Sequence changes in a three-helix minibinder against the RelE toxin

The binder covers a largely hydrophobic face of the target, the bacterial addiction module toxin RelE, made up of one side of a helix, neighbouring strands, and loops that add charge and exposed backbone. RelE is the toxin half of a bacterial toxin-antitoxin pair. The binder is a 76-residue minibinder that meets this face with its second and third helices. The structures and binding outcomes described here are all computed predictions, not measurements, and only experiments could confirm them.

Target sequence: MYYFIIMRFTVEKLPQAEAEIKSLEESQQKLLSDEYTKIETQGIEFVRVKPIQKEIFEIKPNELRSLFKYKAGKIIVVGVVFVKKTQKTPKEIIKLAKKRLKEV

Starting binder sequence: MSNVDFGLELLAEYLDSYGDRLTPEDKRQVRAAFERSMRRADPEDREEVRRYVEAMGEIFIRAVLEAREEMRRRRQ

Backbone model:
């Protein structure tokens, strides 16, 4: 059946998240790009995804974090990108993601 | 029971609650994707697993329902 197609999601980025990505080192931008490409070409189950709270999810790699929300049409919308400096995602960053992704 | 097995049992109950809205094939696809996703996430305890099932289960189910609806719409 269409298993591999079903779990692929288009990755969209809010303008503010795009700006955050552009502020990263080139090697970090490449790591994120590769992870997003896995979601788009292989499936979201092939990246490390963690629910942070209702409707807000976190993607890794390494110390990089993308906070996203699901959108109808098999789209995920990245609202915040940051470099994790502690084990827990800061409350301020989660709050920012909720604010930016409110309309999604 | 492992965290993965626990999660799969919770997922099975969640899938069953959808009744006829999910075909056996839909459930198989969701289960396979969910297992891969959860093994990769490697949740630490049963509470994290439960949160994972609720959040990620919904995403995979929505993906399957949207794909099936798209196929039905194209046949019409």
């Amino acid at each position: 059946m269409y298993y591999f197609i079903i779990m692929r999601f288009t990755v969209e980025k809010l303008p503010q998240a795009e700006a955050e990505i552009k502020s990263l080192e080139e090697s970090q931008q490449k790591l994120l790009s590769d992870e997003y490409t896995k979601i788009e070409t292989q499936g979201i189950e092939f990246v490390r995804v963690k629910p942070i709270q209702k409707e807000i999810f976190e993607i890794k790699p390494n110390e990089l974090r993308s906070l996203f929300k699901y959108k109808a049409g098999k789209i995920i919308v990245v609202g915040v990108v940051f470099v994790k400096k502690t084990q827990k995602t800061p409350k301020e960053i989660i709050k920012l993601a909720k604010k930016r992704l409110k309309e999604v | 029971m492992s965290n993965v097995d626990f999660g799969l049992e919770l997922l099975a109950e969640y899938l069953d609650s959808y009744g006829d809205r999910l075909t056996p094939e839909d459930k198989r696809q969701v289960r396979a994707a969910f297992e891969r996703s959860m093994r990769r996430a490697d949740p630490e305890d049963r509470e994290e697993v439960r949160r994972y099932v609720e959040a990620m289960g919904e995403i995979f189910i929505r993906a399957v329902l949207e794909a099936r609806e798209e196929m039905r719409r194209r046949r019409q």

In the starting model, helix 2 of the binder runs along the target's 45–48 loop. Binder R40 hydrogen-bonds through its side chain to the backbone of target E45 and F46, and binder R36 bonds to target Y3. Helix 3 supplies Y52, A55, M56, I59 and F60 against target residues including P51, V49, F57, F9 and M7. Further along, binder E66 hydrogen-bonds to target Y70 and to the backbone of G73 and K74. Each design below is compared with the running best, which at first is this starting binder.

Design 1 combines F60I/R62Y, both on helix 3, and ranks worse than the running best, which is kept. Originally, binder F60 packs against target M7 and I44, and R62 lies against target Y70. The model places neither replacement with confidence. Isoleucine lacks the aromatic ring of phenylalanine, which may weaken the hydrophobic contact, but the effects of the pair cannot be separated.

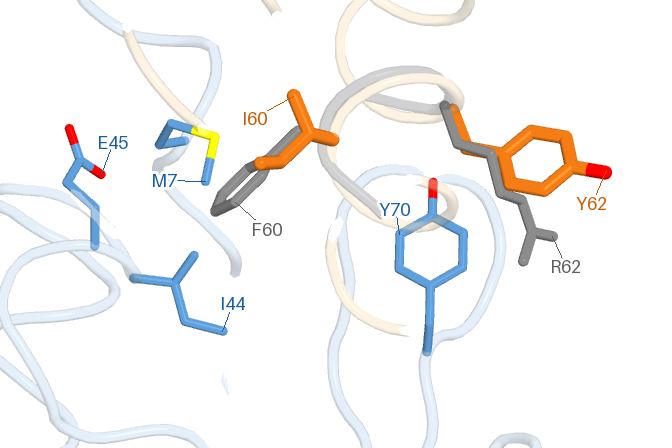
Close-up of F60I/R62Y near target M7, I44, E45 and Y70, with the old side chains gray, the new ones orange and the target's residues blue. In every panel, a dashed line is a polar contact in that particular model; the text goes by what most predictions agree on, which may be fewer bonds.

Design 2 combines A32W/R40V on helix 2, and its rank is essentially unchanged, so neither substitution is carried forward. W32 makes only marginal contact with the target. V40 gives up the arginine side chain's hydrogen bonds to the backbone of target E45 and F46, yet still packs on F46, V47 and R48, and its own backbone bonds to R48. Hydrophobic contact probably offsets the lost polar contact.

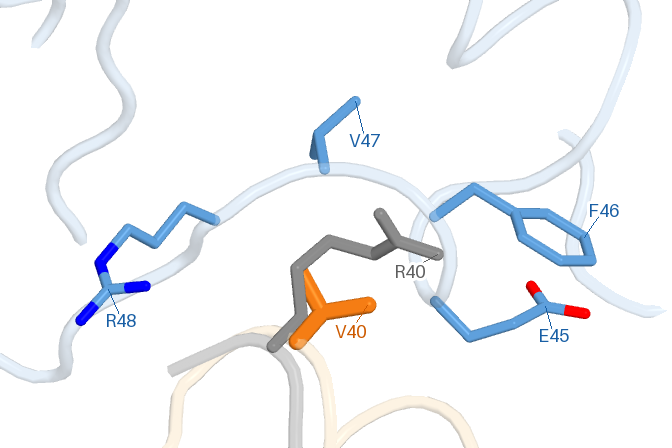
Close-up of R40V beside target E45, F46, V47 and R48.

Design 3 combines A32E/M71Q, and predicted affinity stays about level; the running best stands. E32, on helix 2, has no stable contact with the target. Q71, near the end of helix 3, rests on target Y2 just as methionine did. That preserved contact is consistent with the flat result.

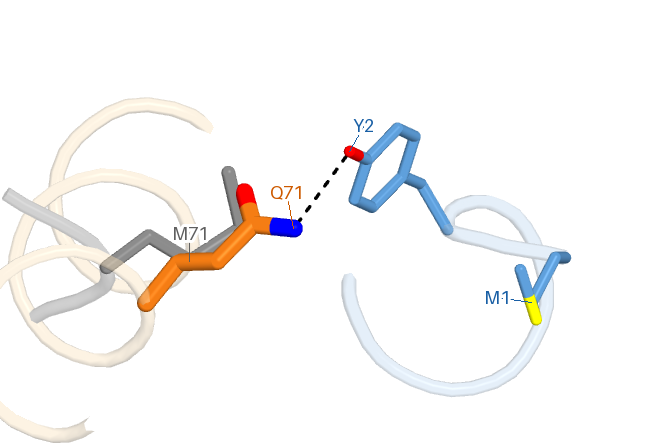
Close-up of M71Q with target M1 and Y2.

Design 4 makes the single substitution A63M on helix 3, and the modelled interface deteriorates, so alanine stays. A63 sits lightly among target I6, M7, F9 and K74, whereas M63 packs on all four. Meanwhile binder I59 loses target F9 and F57 while gaining Y70, and binder R62 loses Y70. The likely reason is size: the longer side chain seems to disturb its neighbours' contacts.

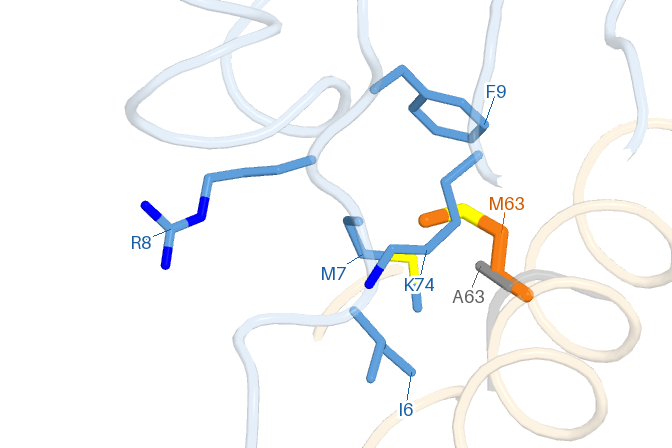
Close-up of A63M among target I6, M7, R8, F9 and K74.

Design 5 combines S37N on helix 2 with E66Q on helix 3, and is expected to hurt binding; both are dropped. Binder S37 packs on target E45, and E66 bonds to target Y70 and to the backbone of G73 and K74. Neither new side chain is placed reliably. Glutamine is polar but uncharged, so losing the negative charge near target K74 may matter, though S37N could share the blame.

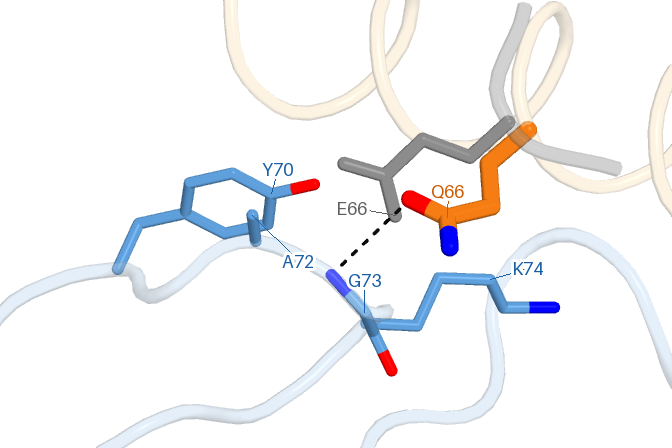
Close-up of E66Q near target Y70, A72, G73 and K74.

Design 6 combines R36T on helix 2 with A55G on helix 3, and ranks far better, becoming the running best. T36 loses the hydrogen bond to target Y3 but keeps its packing on E45 and F46. G55 retains only a trace of contact with target F57 and loses P51. Elsewhere, binder I59 and E66 now pack on target Y70, and A63 on F9. The smaller side chains may relieve crowding, but the pair does not show which substitution matters.

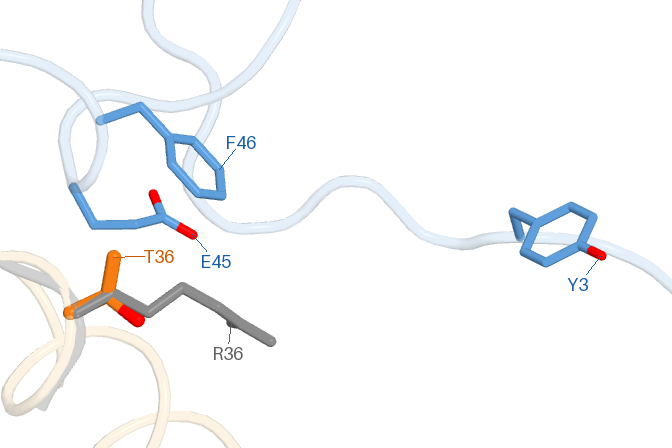
Close-up of R36T with target Y3, E45 and F46.

Design 7 makes the single substitution A33R on helix 2, and predicted affinity increases, so it is carried forward with T36 and G55. Binder A33 already touches target M7 and E45; arginine keeps both contacts and adds a salt bridge to E45. The opposite charges offer a likely explanation. The model also shows a new salt bridge between binder E70 and target K74, while binder F60 gives up target M7.

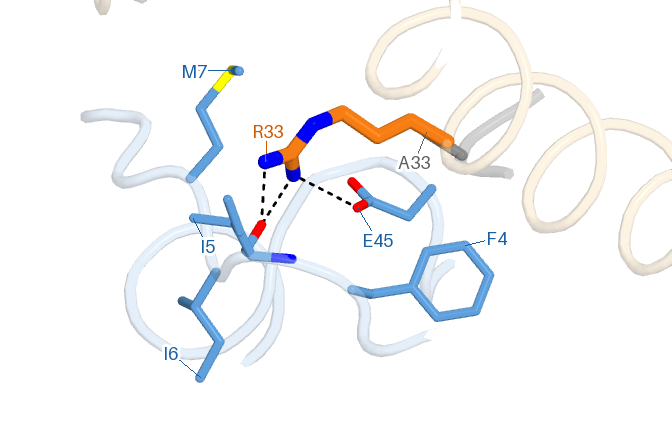
Close-up of A33R near target F4, I5, I6, M7 and E45.

Design 8 combines A32P on helix 2 with A63L on helix 3, and ranks far worse; the running best is unchanged. P32 has no steady contact with the target, as before. L63 keeps target M7 and F9 but loses K74, and binder R33 loses its salt bridge to target E45. Proline fits poorly within a helix, so it may disturb helix 2, although leucine's added bulk at 63 may also contribute.

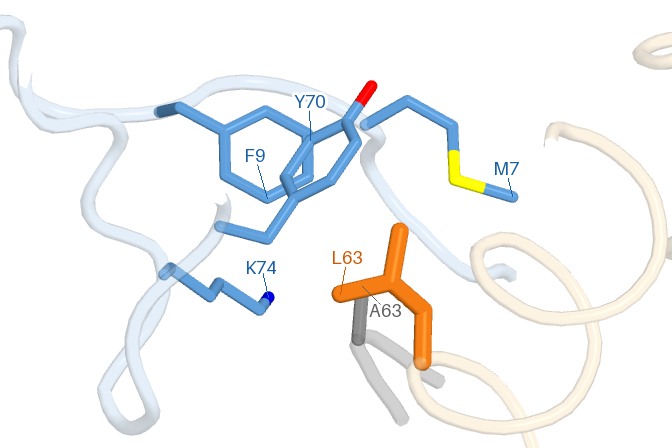
Close-up of A63L with target M7, F9, Y70 and K74.

Design 9 combines R33L on helix 2 with I59V on helix 3, and predicted affinity decreases sharply, so both are rejected. L33 packs on target Y3, M7 and E45 but cannot form the salt bridge. V59 loses target F68 and regains F9. Removing the positive charge opposite E45 is a plausible cause, with the smaller side chain at 59 a possible accomplice.

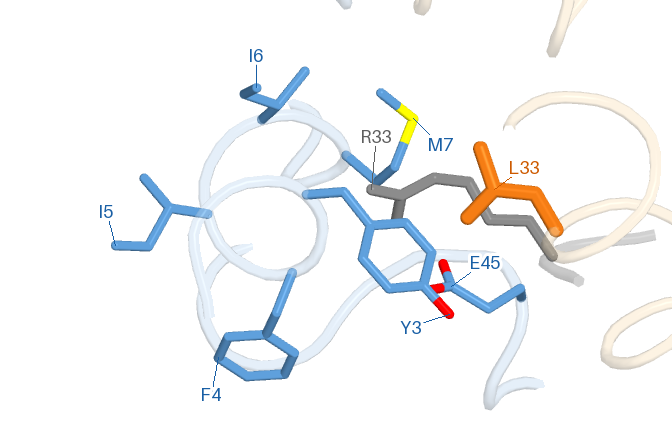
Close-up of R33L near target Y3, F4, I5, I6, M7 and E45.

Design 10 combines R33V with E70W, the latter on helix 3, and the modelled interface deteriorates severely; the running best remains. V33 still packs on target M7 and E45, but the salt bridge is gone. W70 finds no stable contact where E70 had paired with target K74. Two neutral side chains thus replace two charges that matched the target, which probably accounts for at least part of the loss.

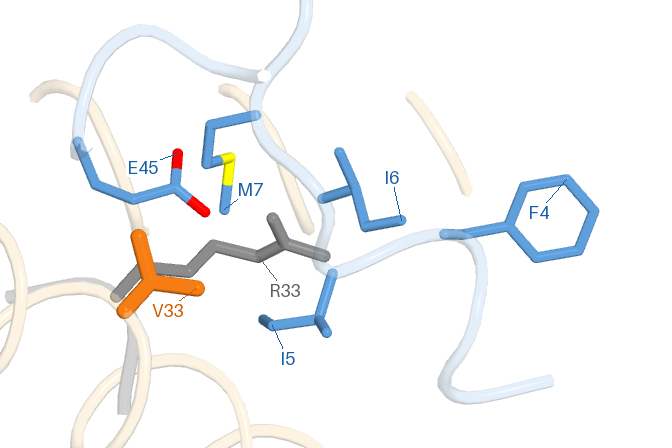
Close-up of R33V with target F4, I5, I6, M7 and E45.

Design 11 combines R33M/F60H, and is expected to hurt binding greatly, so neither is kept. Before the change, binder R33 pairs with target E45 and packs on M7, while F60 lies on target I44 and E45. Neither replacement settles into a dependable position. Methionine lacks arginine's charge and histidine is more polar than phenylalanine, so either could be at fault.

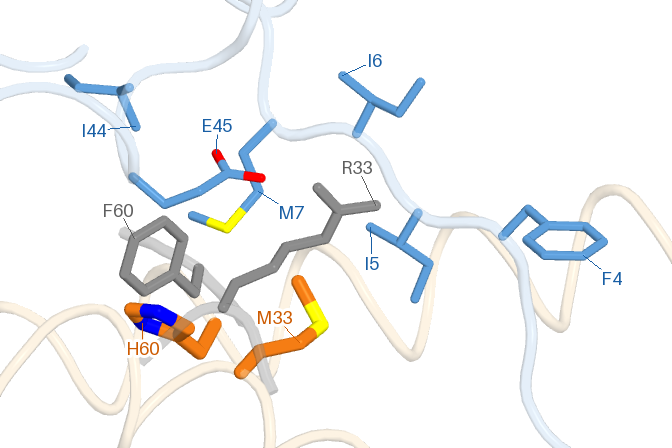
Close-up of R33M/F60H near target F4, I5, I6, M7, I44 and E45.

Design 12 combines Y52M/E66Y, both on helix 3, and ranks far worse; the running best stays in place. Binder Y52 packs on target P51, and E66 bonds to target Y70 and to the backbone of G73 and K74. The positions of both new side chains are uncertain. Tyrosine at 66 is larger and lacks the acid's charge, so it is probably a poor substitute, but Y52M may add to the damage.

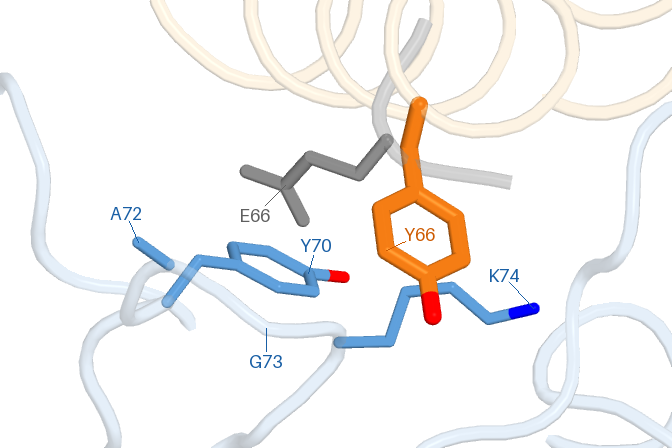
Close-up of E66Y with target Y70, A72, G73 and K74.

Design 13 combines Y14V on helix 1 with T36R on helix 2, and ranks level with the running best, which is retained. Position 14 lacks stable target contact with either residue. R36 packs on target E45 and F46, as T36 does. With G55 still present, restoring arginine costs little, which hints that A55G contributed much of the earlier gain, though Y14V clouds the comparison.

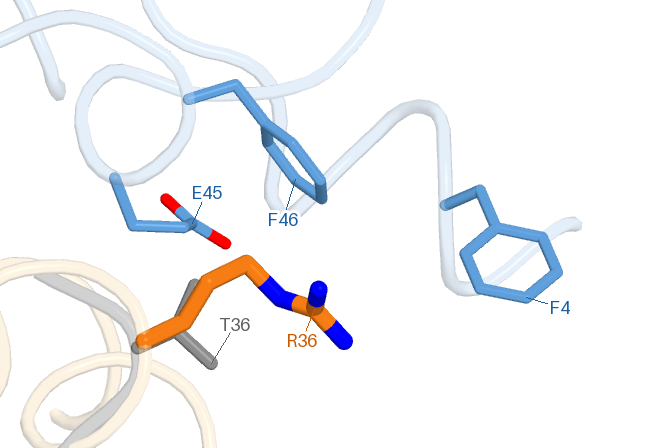
Close-up of T36R with target F4, E45 and F46.

Design 14 combines F60W/R62W on helix 3, and predicted affinity falls steeply; both are discarded. Binder F60 had packed on target I44 and E45, and R62 on target Y70. The model cannot place either tryptophan convincingly. Their bulk may be too great for this part of the interface, but which one does more harm is unknown.

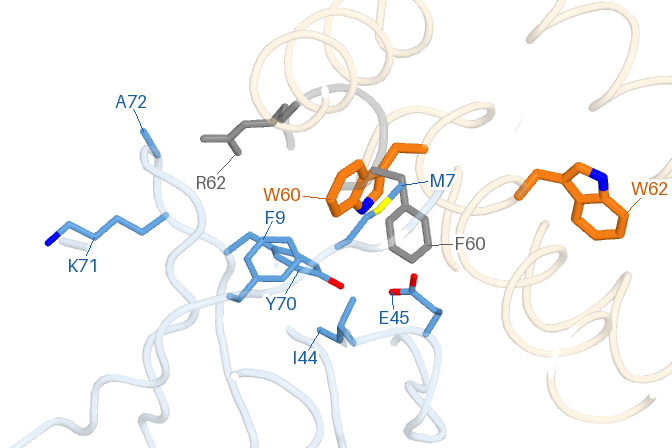
Close-up of F60W/R62W near target M7, F9, I44, E45, Y70, K71 and A72.

Design 15 makes the single substitution I59L on helix 3, and the modelled interface neither improves nor deteriorates noticeably, so isoleucine stays. L59 keeps target F57, F68 and Y70 and adds F9. Leucine and isoleucine are hydrophobic residues of similar size, which probably explains why the exchange is neutral.

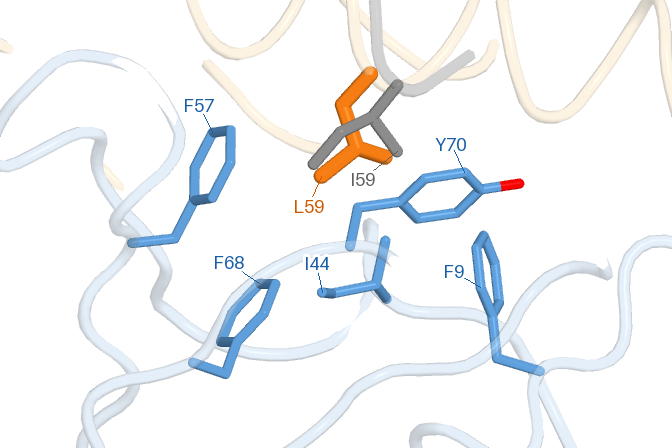
Close-up of I59L among target F9, I44, F57, F68 and Y70.

Design 16 combines R33F/F60Y, and ranks far worse, leaving the running best as it was. F33 packs on target I6, M7 and E45, but without a salt bridge. Y60 trades target E45 for M7 and keeps I44. The loss is consistent with a need for positive charge at 33, while Y60's added polarity may also count.

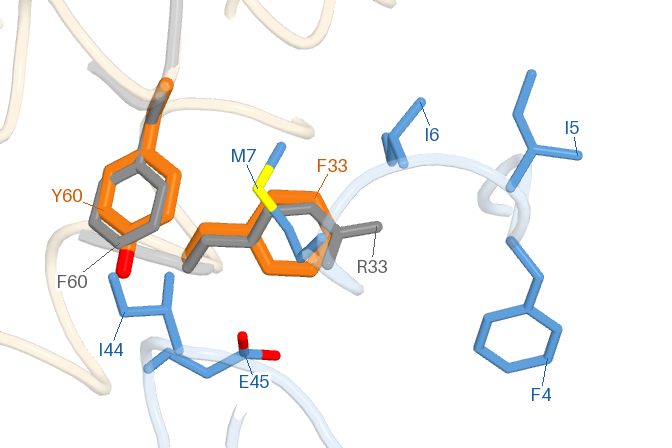
Close-up of R33F/F60Y near target F4, I5, I6, M7, I44 and E45.

Design 17 makes the single substitution R40I on helix 2, and predicted affinity hardly moves; arginine is kept. I40 packs on target F46 and R48, and its backbone bonds to R48, but the side-chain hydrogen bonds to the backbone of E45 and F46 disappear. As with valine, hydrophobic packing appears to compensate.

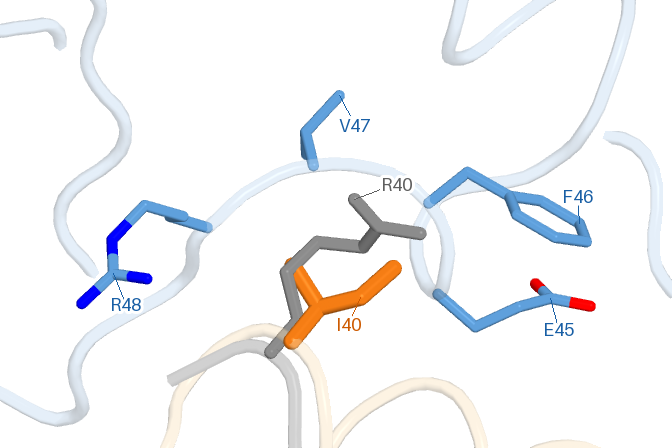
Close-up of R40I beside target E45, F46, V47 and R48.

Design 18 combines R40L on helix 2 with E66D on helix 3, and ranks better, so both enter the running best. L40 packs on target F46, V47 and R48 without the arginine's hydrogen bonds. D66 still bonds to target Y70 and the backbone of G73, but no longer to that of K74. Aspartate is shorter yet keeps the negative charge, which may be what this position needs. The gain cannot be assigned to either substitution alone.

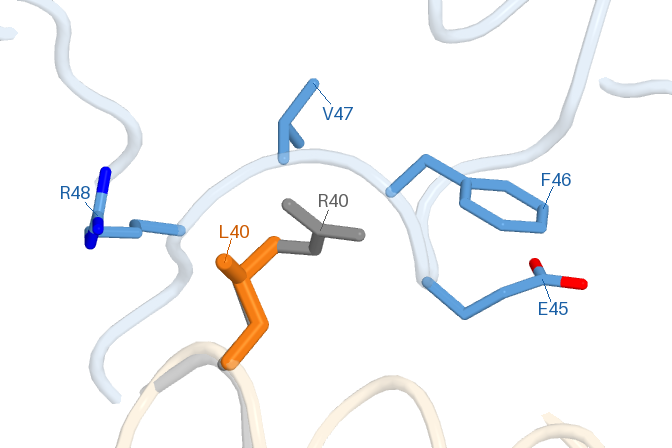
Close-up of R40L with target E45, F46, V47 and R48.

Design 19 combines Q29Y/A41L on helix 2, and ranks worse, so the running best is unchanged. Y29 packs on target I6 and M7, where glutamine had only grazed Y3, and L41 still makes slight contact with target V49. The salt bridge between binder E70 and target K74 is lost, but R40I lost it too without a clear penalty. The contacts therefore do not explain the result.

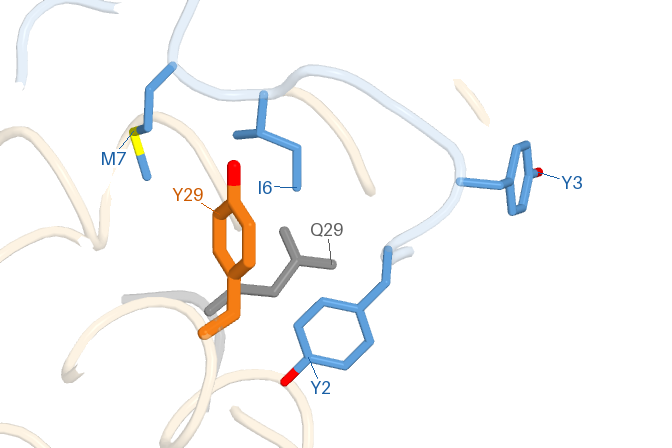
Close-up of Q29Y near target Y2, Y3, I6 and M7.

The overall best is design 18, which carries A33R/R36T/R40L/A55G/E66D and ranks far better than the starting binder.

Final binder sequence: MSNVDFGLELLAEYLDSYGDRLTPEDKRQVRARFETSMRLADPEDREEVRRYVEGMGEIFIRAVLDAREEMRRRRQ

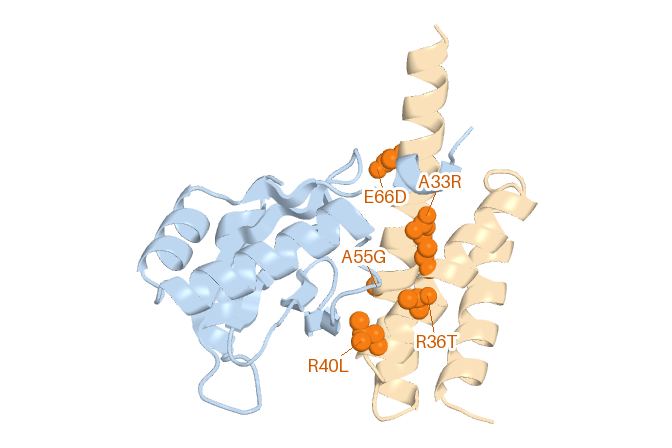
The whole final complex, with the target pale blue, the binder pale orange and the side chains that differ from the start shown as orange spheres.

Taken together, the predictions favor a binder that matches charge at the edges of this RelE surface and stays hydrophobic, without excess bulk, in between. The clearest lesson is at binder position 33, where arginine improves on alanine and can pair with target E45. Leucine, valine, methionine and phenylalanine there all accompany large losses, though always alongside a second substitution.

Position 66 appears to want an acid that can reach target Y70 and the backbone of G73: glutamate and aspartate both appear in favored designs, while glutamine and tyrosine appear in poorer ones, each with a partner substitution. Position 40, against target F46, V47 and R48, seems to accept valine or isoleucine about as readily as arginine, and leucine is part of the best design.

On helix 3, position 59 suits isoleucine or leucine against target F57, F68 and Y70; smaller valine appears only in a much poorer design that also lost R33. Phenylalanine looks best at 60, since isoleucine, histidine, tryptophan and tyrosine all coincide with worse ranks, but none was tried alone. Position 63 favors small alanine: methionine hurts by itself, and leucine fares badly alongside a proline. Glycine at 55 belongs to the largest gain, although its separate effect is unproven.

The predictions advise against replacing R33 with a neutral residue, against extra bulk at 63 and, with some doubt, against proline within helix 2. They also caution that added contact is no guarantee of stronger predicted binding.